# Mutating a minibinder against a DUF6881 domain-containing protein

Target, a DUF6881 domain-containing protein: MQYLFVTWEHNFKDEPKEFYMELDDTRFQERVLEIFEDGEVAYATTTEEYNTFLAKESYPSIEEINSTEEFRAALITKEEFEKAWKNRDKQK

Starting binder: SRAERAERRREAIEKVKELIKEGKGLEEILDELQKYYKSQGINISKEEALKILYFIFAILGGISKKEFEKVLEQ

Backbone model:
């Protein structure tokens, strides 16, 4: 498993700015958490969707994500991901 | 709503995948994204449509790397 934190710089009114992602060894998404500027969240797992859904394609490399100025992806620890994931229900 | 936003994402992804299957190039795909968002009450520029295409590829995982590269070659 690999864990990513991604930020997105944009001026869209209703799109999230922060993402926490869990990827398997083939870079398919197992969990995603999207965080909006107002603190609301969207998330998905293989069995649950709340205002978003899991990617159906394998994820690009961190270098590919960072190739544009608007995205910044970084590896995080499982512990960092689990902390954000555990707290997602507080934003419902 | 957030649910409506998620559905727009699904429809945008499916539209892009259909256009790639039809052999459409980057300019046509951006035009169709602009038309789609306008039909949803959202006016976007060509640059904003390109950002959405990158978002579909890089974050939403809605199209494959091979599909994305094919678009950029046309």
């Amino acid at each position: 498993m690999q864990y990513l934190f991604v930020t997105w710089e944009h001026n869209f009114k209703d799109e999230p700015k922060e993402f926490y992602m869990e990827l398997d060894d083939t870079r398919f998404q197992e969990r995603v958490l999207e965080i909006f500027e107002d603190g609301e969240v969207a998330y998905a797992t293989t069995t649950e969707e709340y205002n978003t859904f899991l990617a159906k394609e394998s994820y690009p490399s961190i270098e590919e994500i960072n190739s544009t100025e608007e995205f910044r992806a970084a590896l995080i620890t499982k512990e960092e991901f689990e902390k954000a994931w555990k707290n997602r229900d507080k934003q419902k | 709503s957030r649910a409506e936003r998620a559905e727009r994402r699904r429809e945008a992804i499916e539209k892009v995948k259909e256009l790639i299957k039809e052999g459409k190039g980057l300019e046509e795909i951006l035009d169709e994204l602009q038309k789609y968002y306008k039909s949803q009450g959202i006016n976007i520029s060509k640059e904003e449509a390109l950002k959405i295409l990158y978002f579909i590829f890089a974050i939403l995982g809605g199209i494959s790397k091979k599909e994305f590269e094919k678009v950029l070659e046309q």

All structures and binding changes here were computed rather than measured.

## Round 1

Adding R5->M, I13->V and I63->T to the binder was predicted to leave binding about the same. M5 still touched target F36 but lacked arginine's salt bridges to target E15 and E34. The shorter V13 lost target F53, and T63 made no steady contact. The lost interactions appeared dispensable, and the starting design remained the running best.

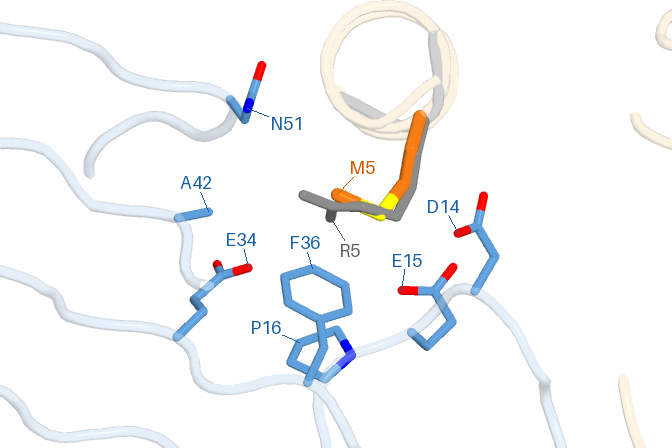
R5->M near target E15, E34 and F36, with the old side chain gray, the new one orange and target residues blue. In every panel, a dashed line is a polar contact in that particular model; the text goes by what most predictions agree on, which may be fewer bonds.

## Round 2

For K17->N with I63->Y, predicted affinity showed no real departure from the running best. The neutral N17 gave up a salt bridge to target E57, which binder Y63, like isoleucine, only grazed. That bridge probably contributed little. Neither mutation was kept.

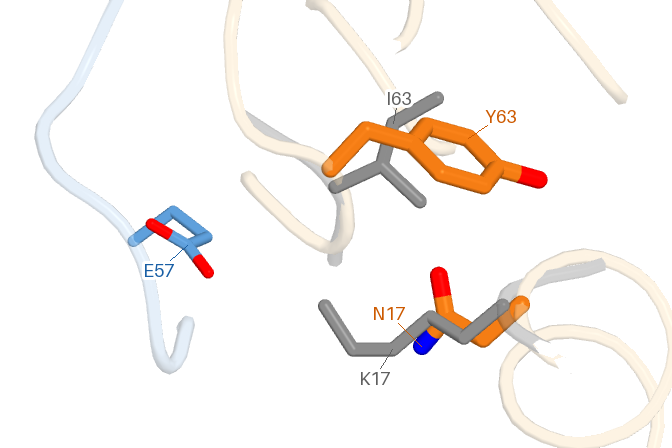
K17->N and I63->Y near target E57.

## Round 3

The binder with K51->M, F57->Y and A58->L was expected to bind more avidly than the running best, and replaced it. Where lysine had only brushed target E70, M51 packed against target W8, F12 and E70. Y57 added a hydrogen bond to target E64, and L58 settled against target P60, I65 and F71, which alanine had scarcely reached. Fuller hydrophobic packing plausibly helped, though no mutation was tested alone.

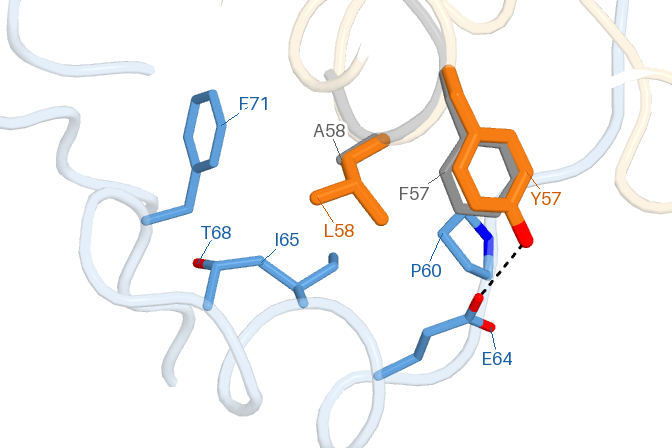
A58->L and F57->Y beside target P60, E64, I65 and F71.

## Round 4

Our calculations indicated that A3->P with R10->K favored complex formation, and both were carried forward. P3 rested against target N51 in place of a backbone hydrogen bond. K10 stayed on target F53 but lost the salt bridge to target E49, while binder R5 gained one to target D14. These exchanges did not clearly explain the gain.

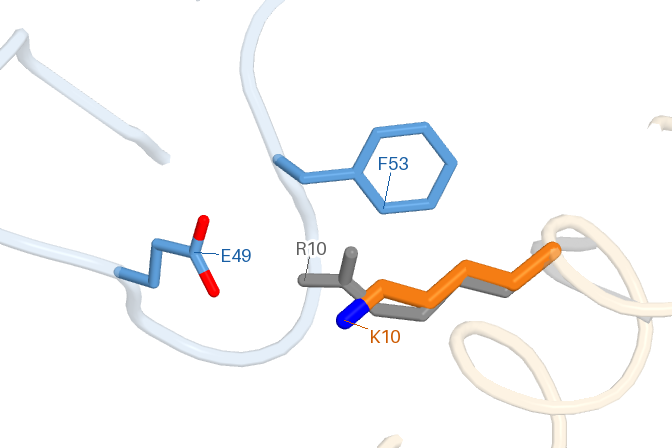
R10->K near target E49 and F53.

## Round 5

Computationally, the binder carrying K10->V and Y57->N bound unfavorably compared with the running best, and was dropped. V10 preserved the contact with target F53. The short N57, however, lost tyrosine's packing against target P60 and E64 along with its hydrogen bond, making it the likelier cause.

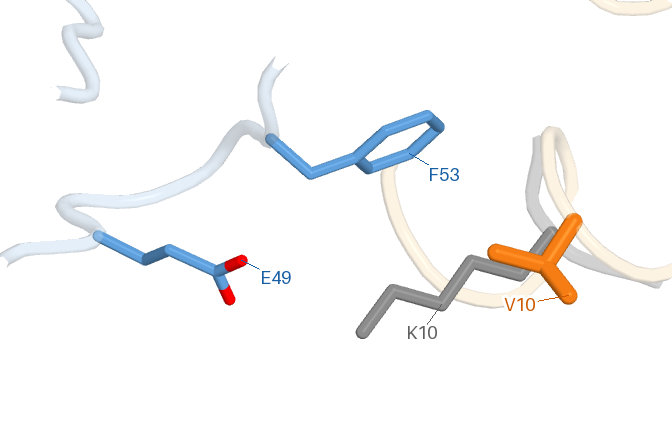
K10->V near target E49 and F53.

## Round 6

The F55->R, E67->A variant seemed, in the model, to bind far less strongly than the running best, and was discarded. Binder F55 had sat among target W8, F19 and F71. Arginine lost target F19 and formed a salt bridge to target E15, probably too little compensation for placing a charge among aromatic rings. A67 removed a negative charge near target E57 without rescuing the variant.

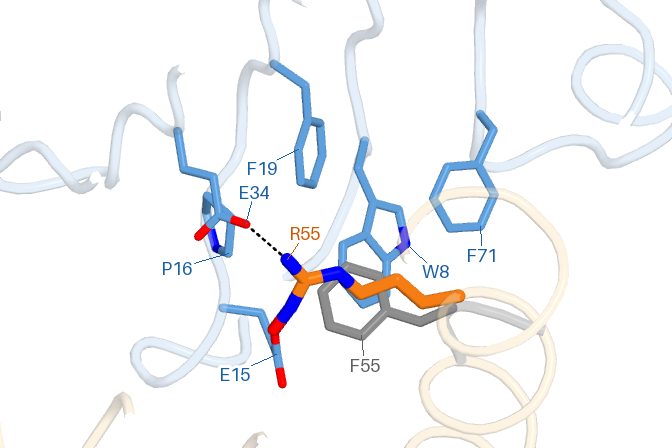
F55->R among target W8, E15, F19 and F71.

## Round 7

Adding R9->Y and I59->Y was predicted to weaken binding, so neither was kept. Y9 hydrogen-bonded to target E15 but could not replace arginine's salt bridges to target E15 and E34. The binder's new Y59 kept the backbone hydrogen bond to target Y59 but lost target F19 and F71. Either the missing charge or the poorer packing could have been responsible.

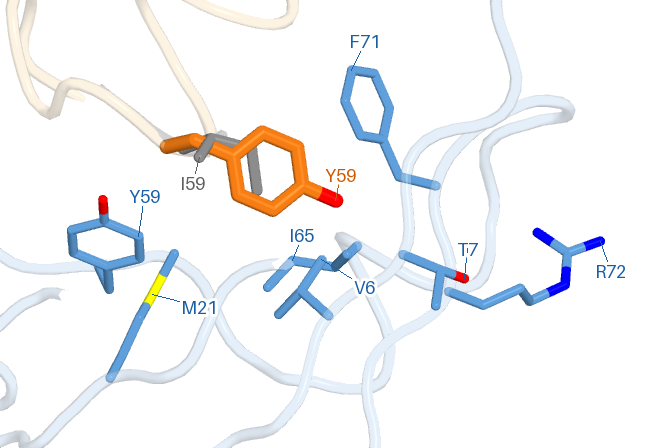
Binder I59->Y near target M21, Y59 and F71.

## Round 8

With Y57->M and L58->Y, predicted affinity declined from the running best, which stayed in place. M57 lost the hydrogen bond to target E64 and only skimmed target P60. Y58 kept leucine's partners and also reached target E64 and T68. Its wider contact may have failed to offset the loss, or the ring may itself have fitted poorly.

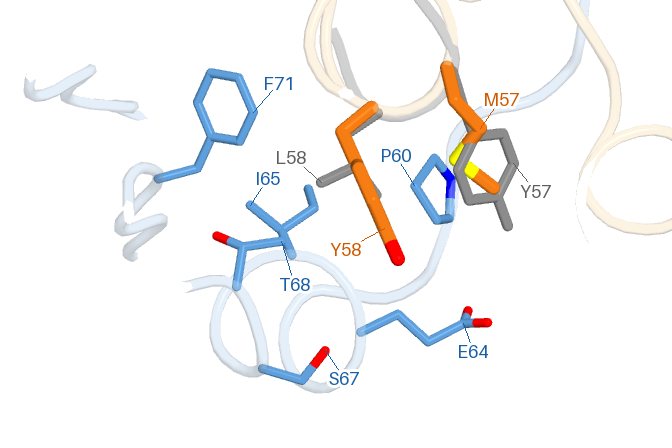
L58->Y and Y57->M beside target P60, E64, I65, T68 and F71.

## Round 9

The binder with A6->N and Y54->R was expected to bind more avidly, and became the running best. N6 packed against target loop residues N51, T52 and F53, which alanine had hardly touched. R54 exchanged tyrosine's contact with target T68 for a salt bridge to target E70. Closer packing, charge pairing or both could have helped.

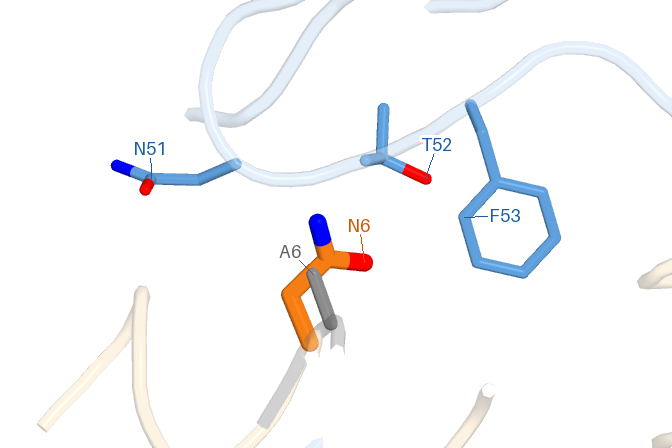
A6->N against target N51, T52 and F53.

## Round 10

Our calculations indicated that E4->R, L53->F and K70->Q together favored complex formation, and all were kept. None of these binder positions touched the target steadily before or after, and binder M51 lost target W8, so contacts did not explain the gain. A more positive helix 1 might have suited the acidic target, or the binder's internal packing might have changed.

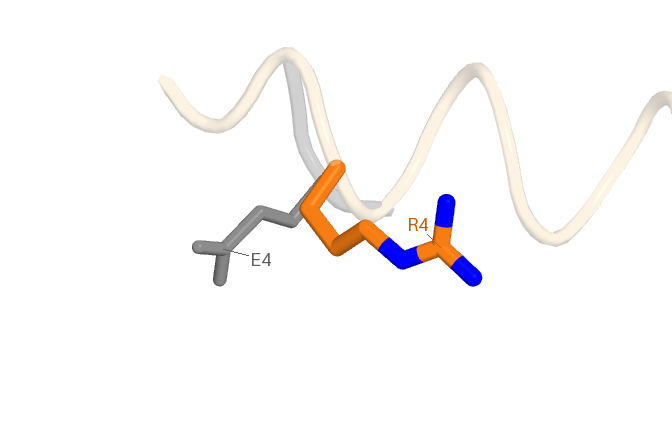
E4->R, with no target residue close enough to be drawn.

## Round 11

Computationally, the binder carrying F55->I, L58->Y and I59->F bound very unfavorably compared with the running best, and was rejected. I55 retained target W8 but lost target F19 and F71. Y58 added target T68, and F59 added packing with target V6 and Y59. As in round 6, losing the binder's F55 ring accompanied a large decline, although crowding by the new rings could also have contributed.

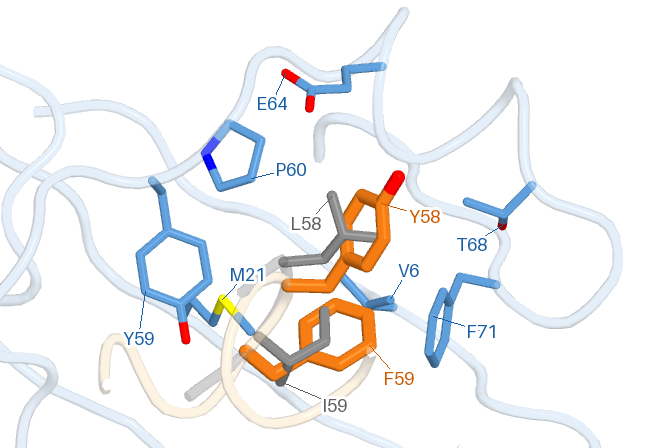
I59->F and L58->Y near target V6, M21, Y59, P60 and F71.

## Round 12

The R5->A, K15->L, K66->E variant seemed, by prediction, to bind about as strongly as the running best, and was not adopted. A5 kept target D14 but lost target E15, F36 and the hydrogen bond to the target's N51 backbone. Binder positions 15 and 66 had no steady contacts either way. Again, binder R5 looked replaceable.

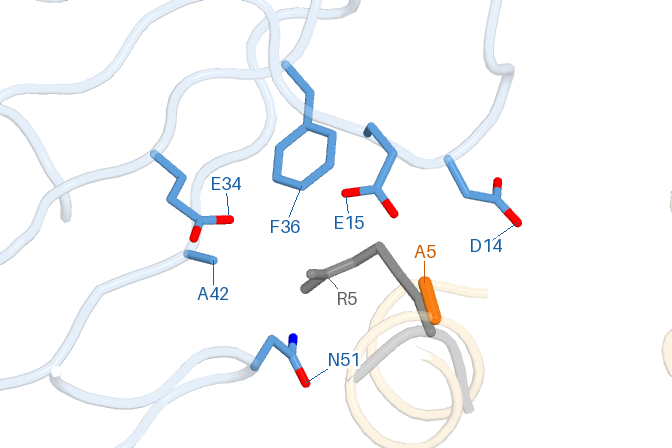
R5->A near target D14, E15, F36 and N51.

## Round 13

Adding R5->A, N43->D and I52->L made no appreciable difference to predicted binding, and the running best stood. A5 now only grazed target D14, and D43, like asparagine, had no steady partner. L52 lay against target F12 as isoleucine had, suggesting that either aliphatic shape served there.

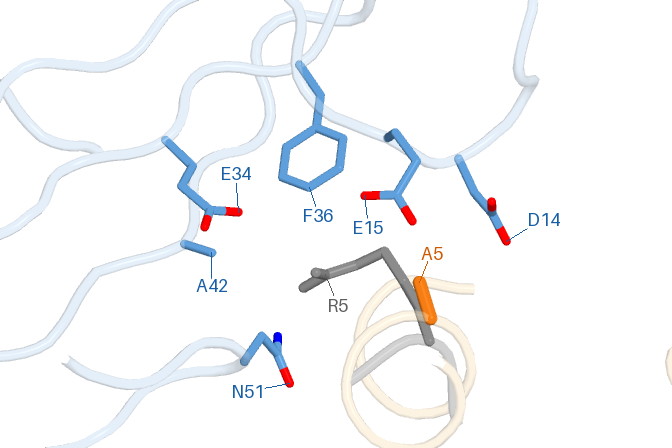
R5->A beside target D14, E15, E34 and F36.

## Round 14

For R2->E with L60->D, modelled affinity fell below the running best, and both were dropped. Binder position 2 made only glancing contacts before and after. D60 packed against target F53 but put a carboxylate near target E34, while binder R9 lost its salt bridge to target E15. Repulsion at this acidic patch was a likely explanation.

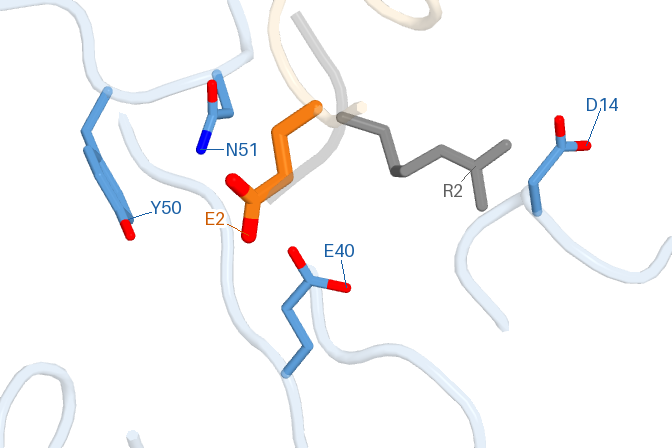
R2->E near target D14, E40 and N51.

## Round 15

The binder with R5->Q and M51->E was expected to bind about as avidly as the running best, which was retained. Q5 lost target F36 but hydrogen-bonded to target E15. E51 kept methionine's partners and gained a hydrogen bond to target W8, a benefit possibly cancelled by repulsion from target E70.

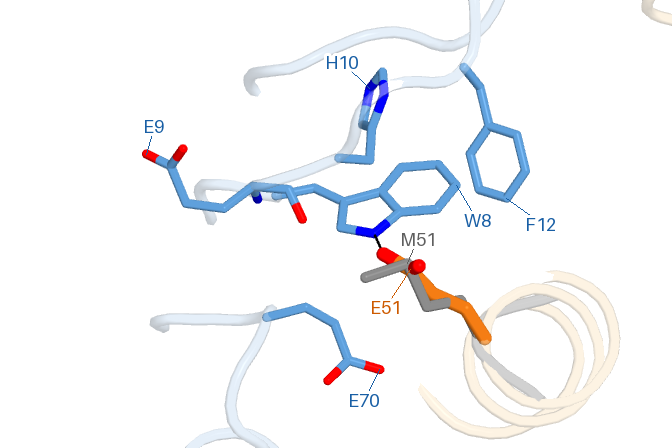
M51->E near target W8, F12 and E70.

## Round 16

Our calculations indicated that P3->A with L58->I disfavored complex formation, so neither was kept. Proline and alanine both just brushed target N51. I58 held target I65 and F71 but lost target P60 and E64. Branching nearer the backbone may have suited this surface less well, though removing proline could also have mattered.

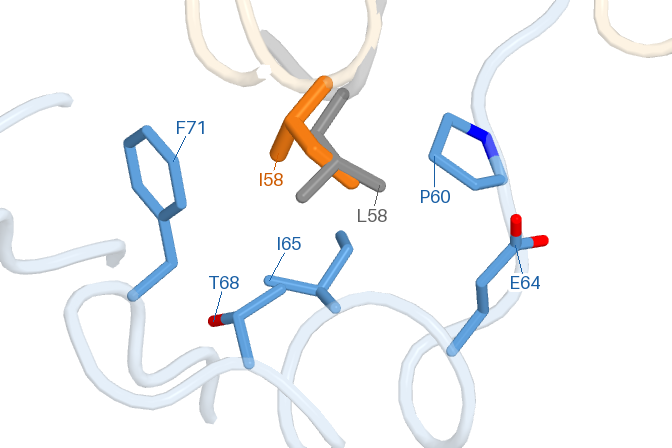
L58->I beside target P60, E64, I65 and F71.

## Round 17

Computationally, the binder carrying I13->F, R54->S and Y57->H bound much less favorably than the running best, and was set aside. F13 lost target F53, S54 lost the salt bridge to target E70, and H57 lost the hydrogen bond to target E64. Binder L58 and I59 also slipped off target I65 and M21, respectively. The losses probably accumulated across both contacting helices.

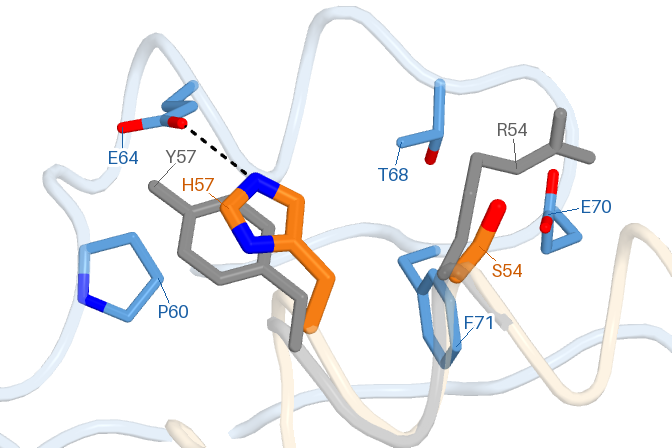
R54->S and Y57->H near target P60, E64, E70 and F71.

## Final design

The overall best came from round 10 and was predicted to bind far better than the start. It carried A3->P, E4->R, A6->N, R10->K, K51->M, L53->F, Y54->R, F57->Y, A58->L and K70->Q.

Final binder: SRPRRNERRKEAIEKVKELIKEGKGLEEILDELQKYYKSQGINISKEEALMIFRFIYLILGGISKKEFEQVLEQ

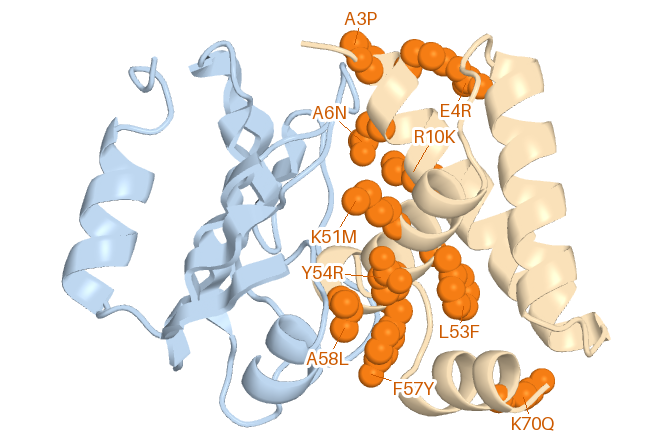
The final complex, with the target pale blue, the binder pale orange and side chains that differ from the start as orange spheres.

## What this target wants from a binder

The predictions favored a closely fitted hydrophobic face on binder helix 3: aromatic F55 against target W8, F19 and F71, L58 against target P60, I65 and F71, and I59 against target F19, M21 and F71. Nonpolar binder residues 51 and 52 covered target F12 and tolerated some variation. At the edge, favored designs paired a positive R54 with target E70 and a long, hydrogen-bonding Y57 with target E64.

On binder helix 1, they had a positive R9 facing target E15 and E34, a compact polar N6 against the target's N51 to F53 loop, and K10 and I13 packed against target F53. Binder R5 was replaceable despite its extensive contacts.

The predictions disfavored variants that replaced binder F55, Y57 or R9, put aromatic rings at binder positions 58 or 59 or isoleucine at 58, or brought an acid close to target E34. Because mutations always came in groups, each single-position preference remained an inference.